# Minibinder substitutions against the C-deglycosylation enzyme beta subunit

The target is the beta subunit of a C-deglycosylation enzyme from Bacillota.

Target sequence: MTFVMKLPFVDTVVDNSLVNTLVNGKKLGYEFQIRLSYYRGHYLSCIEELTIVVDGEEVKANDINFCLNGKEFTMGQIPYLISEFWNCNEAATIKVYLPGGLEDGEHNIDVTLLLRNAYMYIPGNTEKHNYAVLDSCGSKTLTLRNEERRED

Starting binder sequence: QSLEEKKEKFLKFVDKIQPFFEVDLKSLKKVLKNFKNPKQFKKFFFYFLIDFINSLKYRKKYKKQ

Predicted complex (target, then binder):
Amino acid sequence: MTFVMKLPFVDTVVDNSLVNTLVNGKKLGYEFQIRLSYYRGHYLSCIEELTIVVDGEEVKANDINFCLNGKEFTMGQIPYLISEFWNCNEAATIKVYLPGGLEDGEHNIDVTLLLRNAYMYIPGNTEKHNYAVLDSCGSKTLTLRNEERRED
Amino acid sequence: QSLEEKKEKFLKFVDKIQPFFEVDLKSLKKVLKNFKNPKQFKKFFFYFLIDFINSLKYRKKYKKQ
């Protein structure tokens, strides 16, 4: 059991951010943006959970790249990124590998995003329950945009 | 007053600030039982208050954008 806090006025899933990812004219997948639902940033190693569900189907971690500040990371790298800072006013891009990309139209995106607030210690529990947690979960239906996404 | 009286006043405060700063009160009450040291509780309370005050400032900034 831990103490969880949420700022209810900040949307985690960014409006109008869903596009297919094109490399040499081929749809290799899709991407969308997420932001922290908080007033301050966190280091990426503070991410306790990040799970993506699209149209009711969980995206495999091996198919996700987390992109921030011009860098791309695998989900397996995230726990070790003690020096990569995620500013609360900056969106991260979630890139998903999916040959052929998404079909045109609306898609439901559900994000589970929980971060450790390392400054708010809670005595007497397991390591994962020793700090307060930011609840940055969010869900949104996004319409796929038909814009070419440049590789960066 | 007593540590337990301070915890109860804190729970009432947290209840008042919803929905601006969402906290599960049942979970908070359970977590507060872990604070046996008044200094630990005071530090936790202080950081919570800072978070609340800063979240209000951020809300004004966020709405302007």
């Amino acid at each position: 059991m831990t103490f969880v806090m949420k700022l209810p006025f900040v949307d985690t899933v960014v409006d109008n951010s869903l596009v297919n990812t094109l490399v040499n004219g081929k749809k290799l997948g899709y991407e969308f943006q997420i932001r922290l639902s908080y007033y301050r940033g966190h280091y990426l190693s503070c991410i306790e959970e990040l799970t993506i569900v699209v149209d009711g189907e969980e995206v495999k971690a091996n198919d996700i790249n987390f992109c921030l500040n011009g860098k791309e990371f695998t989900m397996g790298q995230i726990p070790y990124l003690i020096s990569e800072f995620w500013n609360c006013n900056e969106a991260a891009t979630i890139k998903v590998y999916l040959p052929g990309g998404l079909e045109d139209g609306e898609h439901n995106i559900d994000v589970t995003l929980l971060l450790r607030n390392a400054y708010m210690y809670i005595p007497g529990n397991t390591e994962k329950h020793n700090y307060a947690v930011l609840d940055s979960c969010g869900s949104k239906t996004l319409t796929l945009r038909n814009e070419e996404r440049r590789e960066d | 007053q007593s540590l337990e009286e301070k915890k109860e006043k804190f729970l009432k405060f947290v209840d008042k600030i919803q929905p601006f700063f969402e906290v599960d009160l049942k979970s908070l009450k359970k977590v507060l039982k872990n604070f046996k040291n008044p200094k630990q509780f005071k530090k936790f309370f202080f950081y919570f208050l800072i978070d609340f005050i800063n979240s209000l400032k951020y809300r004004k900034k966020y709405k302007k954008q």

Every structure and binding outcome described here is computed rather than measured.

## N54F/Y58M/Y62V

The N54F/Y58M/Y62V mutant is predicted to be strongly affinity-reducing relative to the starting design, which serves as the template. All three positions lie in the binder's third helix. Phe54 rests on target Tyr39, as Asn54 does. Met58 keeps target Phe9 and Tyr39 but gives up Tyr38 and Cys88, while Val62 loses the tyrosine's contacts with target Phe9 and Val10. Removing two aromatic rings probably leaves this hydrophobic patch poorly covered. The template is unchanged.

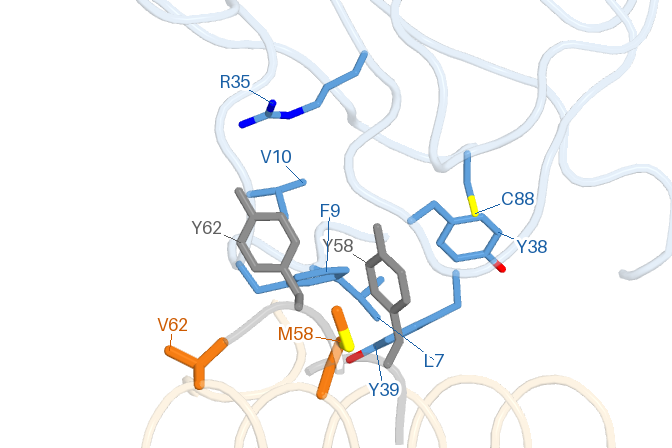
Y58M and Y62V near target Phe9, Val10, Tyr38, Tyr39 and Cys88, with old side chains gray, new ones orange and target residues blue. In every panel, a dashed line is a polar contact in that particular model; the discussion ignores those that don't recur across predictions.

## S27Q/S55F/R59W

The S27Q/S55F/R59W variant looks like a worse binder than the template in the prediction. In helix 2, Gln27 adds hydrogen bonds to the target backbone at Thr2 and Val4. In helix 3, Phe55 reaches beyond target Leu7 to Pro8 and Phe9, but Trp59 loses the arginine's contact with Phe9. Binder Asp51 also parts from target Tyr119. These losses may outweigh the gains, and none of the substitutions is kept.

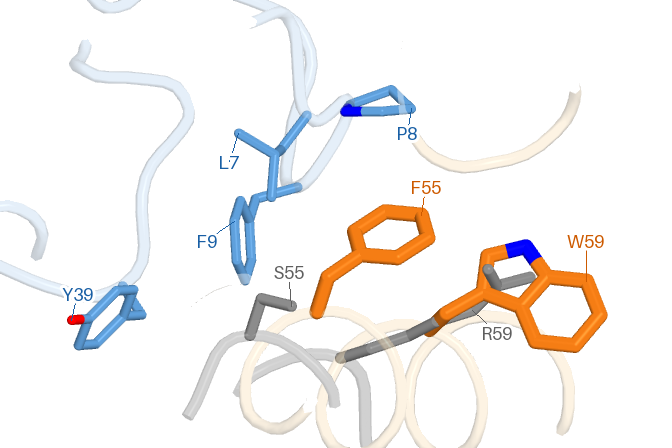
S55F and R59W beside target Leu7, Pro8, Phe9 and Tyr39.

## Y58S

The Y58S variant loses a great deal of predicted affinity. Binder Tyr58 lies against target Phe9, Tyr38, Tyr39 and Cys88, whereas serine reaches only Tyr39. Both side chains carry a hydroxyl, so this single substitution points to the large aromatic ring as the useful feature. Tyr58 stays.

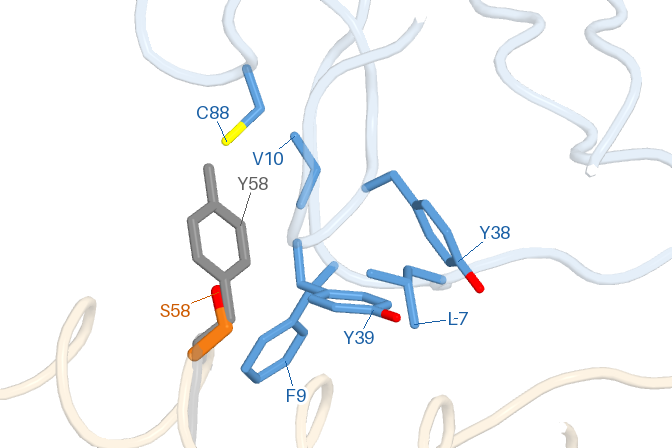
Y58S among target Phe9, Tyr38, Tyr39 and Cys88.

## Y47F/D51E/Y58L

The prediction classes Y47F/D51E/Y58L as strongly affinity-reducing. Along helix 3, Phe47 contacts target Met120 in place of Tyr119. Glu51 preserves the aspartate's hydrogen bonds to target Tyr38, Tyr39 and Tyr119 and adds contact with Met120. Leu58 keeps the aromatic neighbors of Tyr58 but misses target Cys88, and binder Phe48 loses target Met5. Given Y58S, the missing ring is a plausible cause, though it is not isolated here. The template stands.

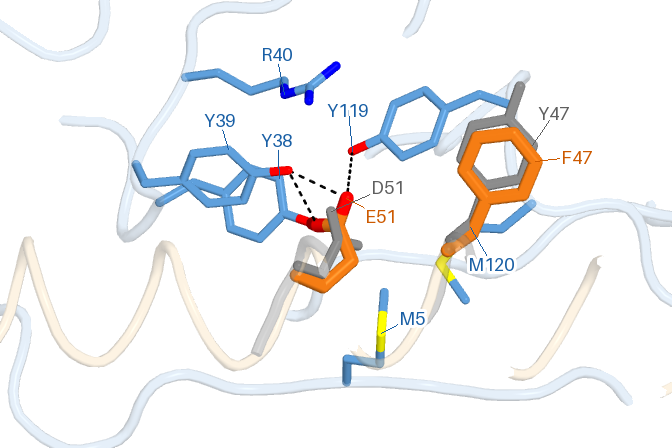
D51E and Y47F near target Tyr38, Tyr39, Tyr119 and Met120.

## F48M

F48M is modelled as a worse binder than the template. Binder Phe48, in helix 3, sits against target Phe3 and Met5. Methionine keeps both and adds Met120, while binder Val31 loses target Thr2. These contacts do not readily explain the decline, although a rigid ring may suit Phe3 better than a flexible chain does. Phe48 is retained.

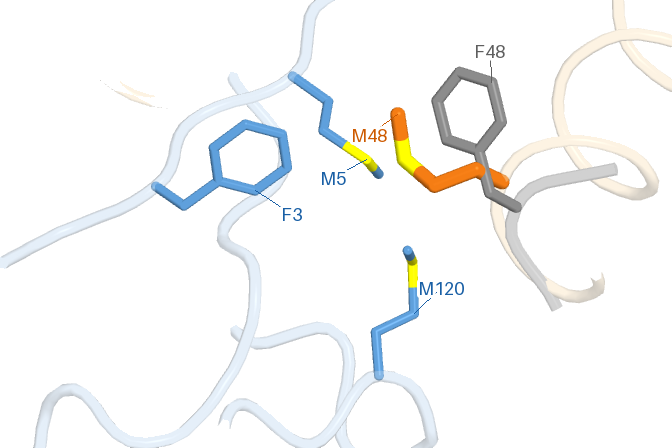
F48M beside target Phe3, Met5 and Met120.

## Y62G

With Y62G, the binder's computed affinity falls sharply. Tyr62, near the end of helix 3, covers target Phe9 and Val10, and glycine makes no stable contact. Like the earlier valine, it seems unable to reach this patch, and glycine may also loosen the helix. The template keeps Tyr62.

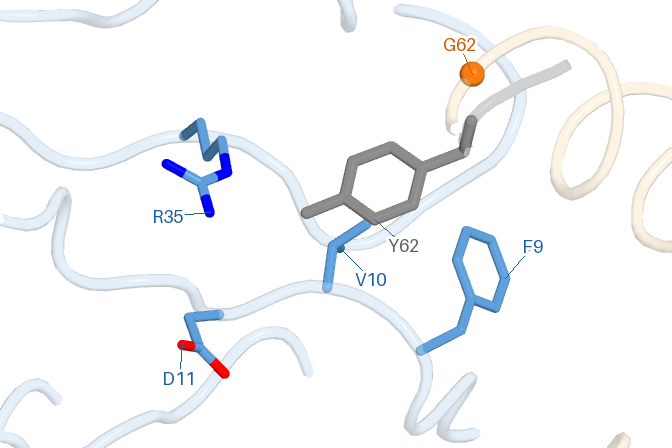
Y62G near target Phe9, Val10, Asp11 and Arg35.

## F21L

F21L is predicted to be affinity-enhancing. In the loop after the binder's first helix, Phe21 touches target Met5 and Leu7, while leucine touches only Met5. Elsewhere, binder Phe44 gains target Ile122. The local contacts alone do not account for the improvement, but a smaller hydrophobic side chain may let the binder settle more comfortably. This mutant becomes the template.

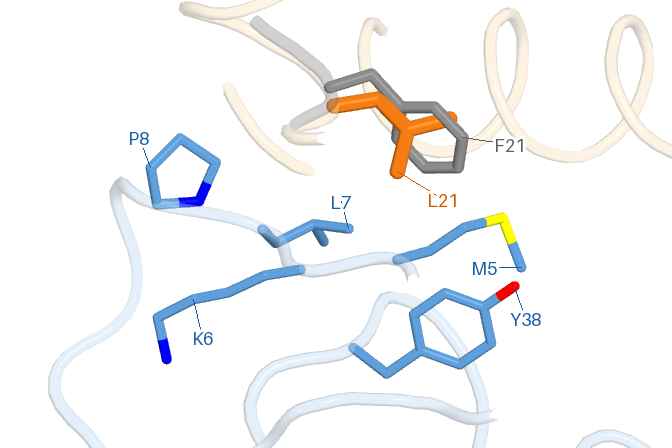
F21L beside target Met5, Lys6, Leu7 and Pro8.

## S27N

The S27N variant is expected to bind better than the F21L template. In that template, Ser27 of helix 2 only grazes target Met1 and Thr2. Asparagine packs against Met1 and hydrogen-bonds to the Thr2 backbone. Its short amide seems well matched to the polar backbone at the target's N-terminus, even though binder Val31 loses target Ile122. S27N joins F21L in the template.

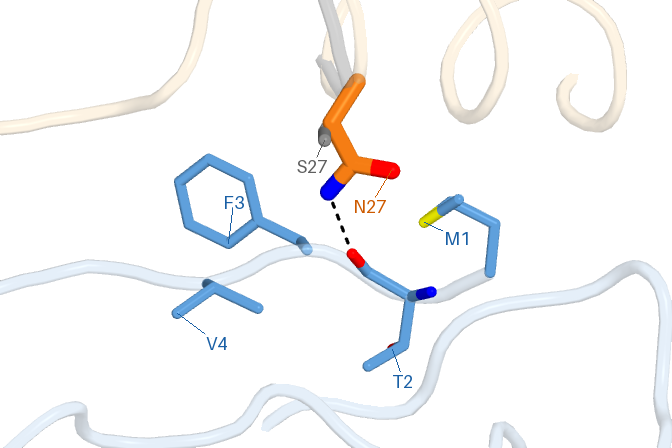
S27N alongside target Met1, Thr2, Phe3 and Val4.

## F20L/E22D/N54F

The F20L/E22D/N54F variant suffers a large predicted loss of affinity. Binder position 20, in helix 1, is marginal to the interface with either side chain. In the loop, Asp22 keeps the backbone-to-backbone hydrogen bond with target Lys6 but packs against Lys6 instead of Pro8. Phe54 again stays on target Tyr39, and binder Tyr62 loses a hydrogen bond that it makes in this template to the target's Asp11 backbone. Such modest changes do not explain the size of the drop. The template is unchanged.

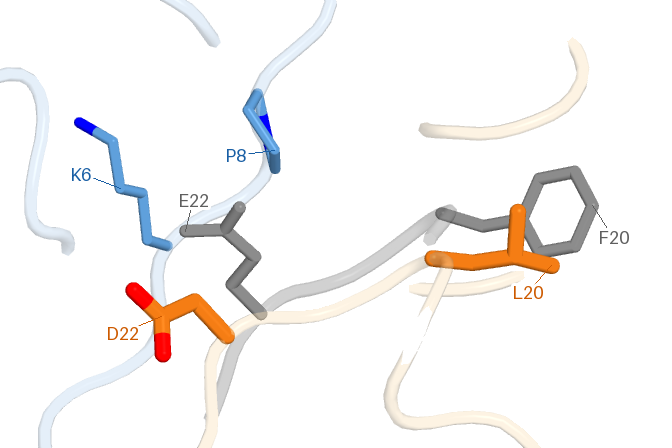
E22D and F20L near target Lys6 and Pro8.

## Y47H/S55A/Y62R

Y47H/S55A/Y62R is classed as affinity-neutral in the prediction. In helix 3, His47 keeps this template's contact with target Met120 and adds packing and a backbone hydrogen bond at Tyr119. Ala55 touches target Leu7, as serine does. Arg62 is long enough to cover target Phe9 and Val10, unlike valine or glycine, but it loses the Asp11 hydrogen bond and brings a positive charge close to target Arg35. Gains and losses may cancel, and the mutant is not carried forward.

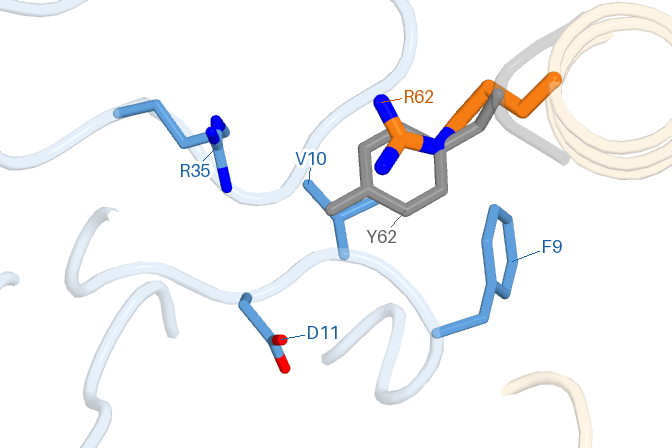
Y62R near target Phe9, Val10, Asp11 and Arg35.

## L21Q/N34F/Y58M

In the model, L21Q/N34F/Y58M looks like a much worse binder than the template. Gln21 trades target Met5 for Leu7. In helix 2, Phe34 contacts target Ile122 and Gly124 but gives up the asparagine's packing and backbone hydrogen bond at Pro123. Met58 once more misses target Tyr38 and Cys88. The result fits a need for the ring at binder position 58, though the other substitutions may contribute. None is kept.

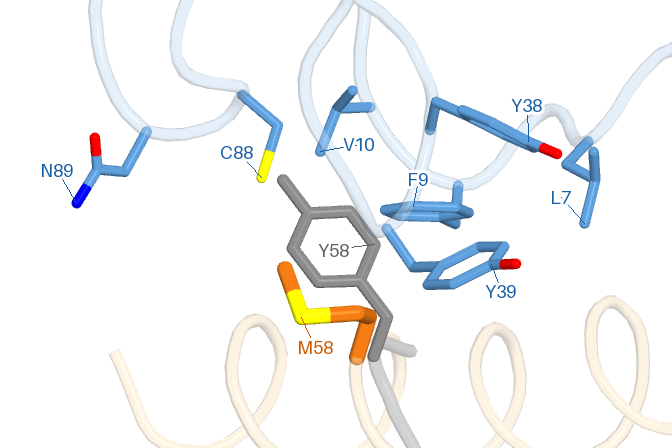
Y58M among target Phe9, Tyr38, Tyr39 and Cys88.

## D51E/Y58L/R59Y

The D51E/Y58L/R59Y variant loses predicted affinity. Glu51 maintains the hydrogen bonds to the target tyrosines and extends to Met5 and Met120. Tyr59 contacts target Phe9, as arginine does. Leu58, however, loses target Tyr39 and Cys88, and binder Ser55 and Tyr62 lose target Leu7 and Val10, respectively. Weaker packing along this end of helix 3 could mask any benefit from the glutamate. The template stands.

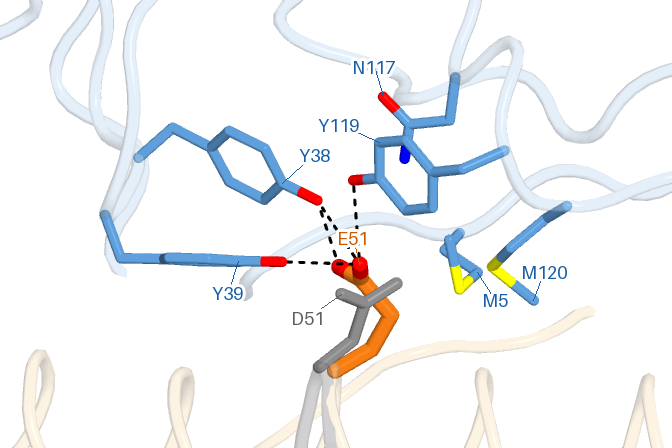
D51E near target Met5, Tyr38, Tyr39, Tyr119 and Met120.

## N34S

N34S is computed to be affinity-neutral. Like the binder's Asn34, serine packs against target Pro123 and hydrogen-bonds to its backbone. Contact with target Gly124 disappears, while binder Val31 regains target Ile122. A smaller polar side chain appears sufficient here but offers no advantage, so Asn34 stays.

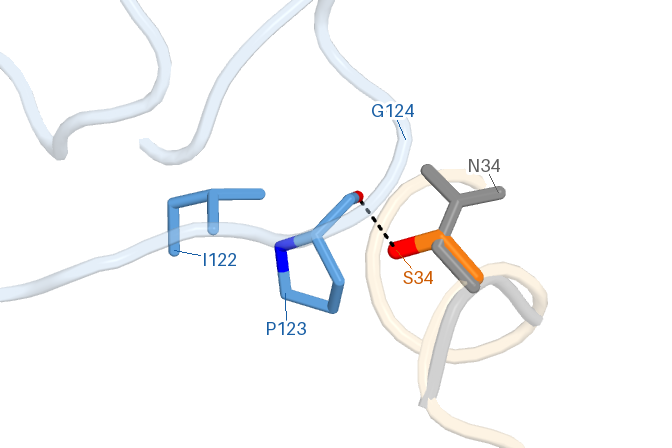
N34S beside target Ile122, Pro123 and Gly124.

## N34L

The N34L variant is predicted to bind neither better nor worse than the template. Leucine still touches target Pro123, but loses Gly124 and cannot form the side-chain hydrogen bond. Together with N34S, this suggests that the bond adds little overall and that binder position 34 accepts both polar and aliphatic residues. The template again keeps Asn34.

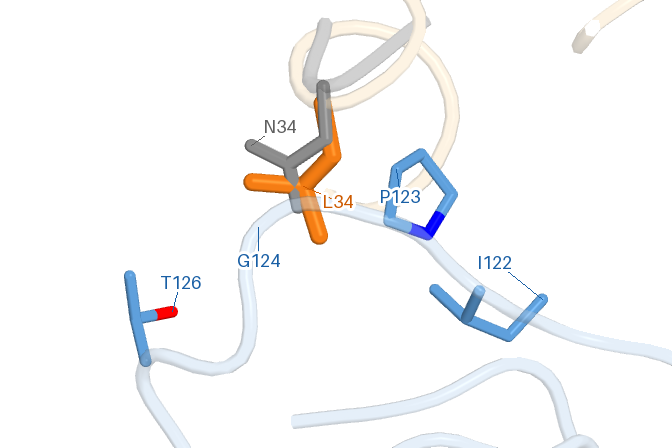
N34L beside target Ile122, Pro123, Gly124 and Thr126.

## P19E/D51E/S55A

The P19E/D51E/S55A variant gains predicted affinity. Glu19, in helix 1, barely reaches the target, much like the proline it replaces. Glu51 keeps the hydrogen bonds to target Tyr38, Tyr39 and Tyr119, and its extra methylene accompanies new packing against Met5 and Met120 in place of Tyr119. Ala55 stays on target Leu7 and is a good helix former.

Both earlier D51E mutants also carry Y58L, so the glutamate may pay off when Tyr58 is intact. No mutant separates its effect from those of Glu19 and Ala55, and all three enter the template.

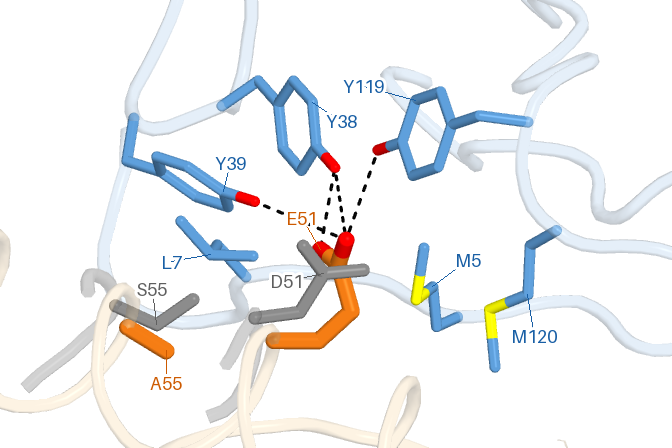
D51E and S55A near target Met5, Leu7, Tyr38, Tyr39, Tyr119 and Met120.

## F20Q/N27R/V31S

F20Q/N27R/V31S is predicted to be strongly affinity-reducing against the new template. Binder position 20 remains peripheral. Arg27 touches target Met1 and Val4 but lacks the asparagine's hydrogen bond to the Thr2 backbone. Ser31 hydrogen-bonds to Thr2, yet gives up the valine's packing against Thr2 and Phe3. Binder Val23 and Ala55 also lose target Met5 and Leu7, respectively. The new polar contact probably cannot replace this much hydrophobic packing, and the template is unchanged.

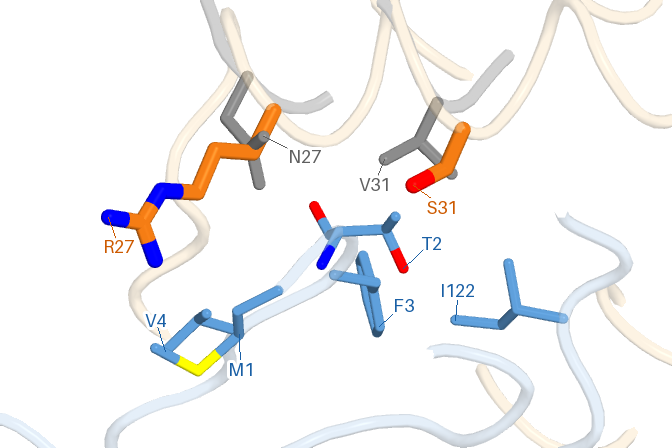
V31S and N27R near target Met1, Thr2, Phe3, Val4 and Ile122.

## L21Y

The modelled L21Y variant looks like a worse binder than the template. Tyrosine loses the leucine's contact with target Met5 and finds no stable replacement. The binder shifts, so that its Asp24 takes over from Glu22 in the backbone hydrogen bond with target Lys6. As with the original phenylalanine, an aromatic ring seems to fit this loop position less well than leucine. Leu21 stays.

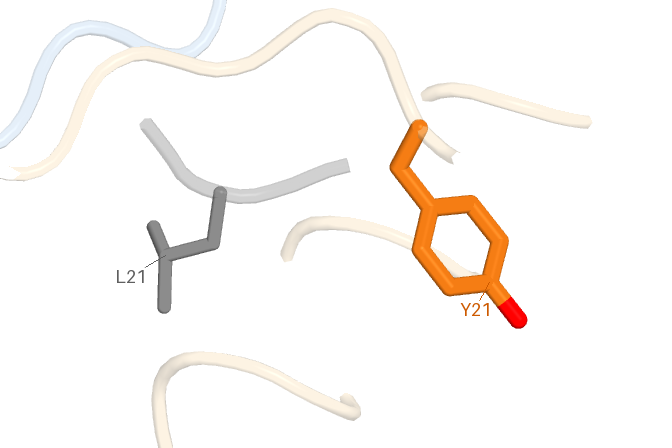
L21Y, with the previous binder laid onto the new pose and no target residue close enough to be drawn.

## N27W

The N27W variant loses much of its predicted affinity. Binder Asn27 packs against target Met1 and hydrogen-bonds to the Thr2 backbone, whereas the tryptophan mutant cannot be placed on the target with confidence. Its contacts are therefore unknown, though the bulky indole may crowd the target's N-terminal segment. Asn27 is retained.

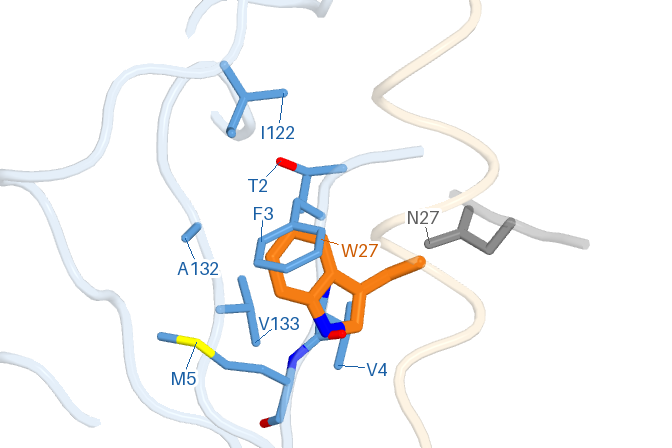
N27W laid onto the template's pose, near target Thr2, Phe3, Val4, Met5 and Ile122.

## Final design

The best design carries P19E/F21L/S27N/D51E/S55A. It is predicted to bind far better than the starting design, and its interface is modelled with confidence.

Final binder sequence: QSLEEKKEKFLKFVDKIQEFLEVDLKNLKKVLKNFKNPKQFKKFFFYFLIEFINALKYRKKYKKQ

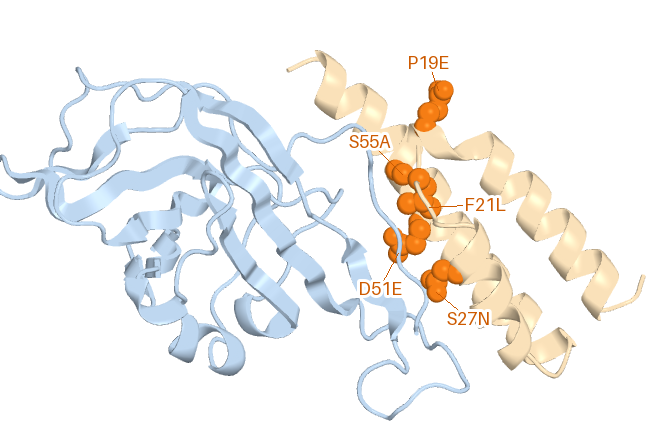
The final complex, with the target pale blue, the binder pale orange and side chains that differ from the start as orange spheres.

## What the target wants from a binder

The predictions favor large side chains from helix 3 over the target's Phe9 patch. Binder position 58 does best as tyrosine, which spans target Phe9, Val10, Tyr38, Tyr39 and Cys88. Position 62 needs the reach to cover Phe9 and Val10, and tyrosine there also hydrogen-bonds to target Arg35 and the Asp11 backbone in the final model. An acidic residue at binder position 51 engages target Tyr38, Tyr39 and Tyr119, with glutamate favored in combination with Glu19 and Ala55.

Along the target's N-terminal segment, the predictions favor leucine at binder position 21 against Met5, asparagine at 27 for the Thr2 backbone and phenylalanine at 48 against Phe3. Binder Val23, Leu28, Val31 and Phe44 complete the hydrophobic cover of Phe3, and Glu22 pairs backbone to backbone with target Lys6. Binder position 34, beside target Pro123, tolerates serine or leucine.

The changes to avoid are small residues at binder positions 58 and 62, aromatic rings at 21, tryptophan at 27 and methionine at 48. Leucine or methionine at 58 and serine at 31 also look unfavorable, though they appear only alongside other substitutions.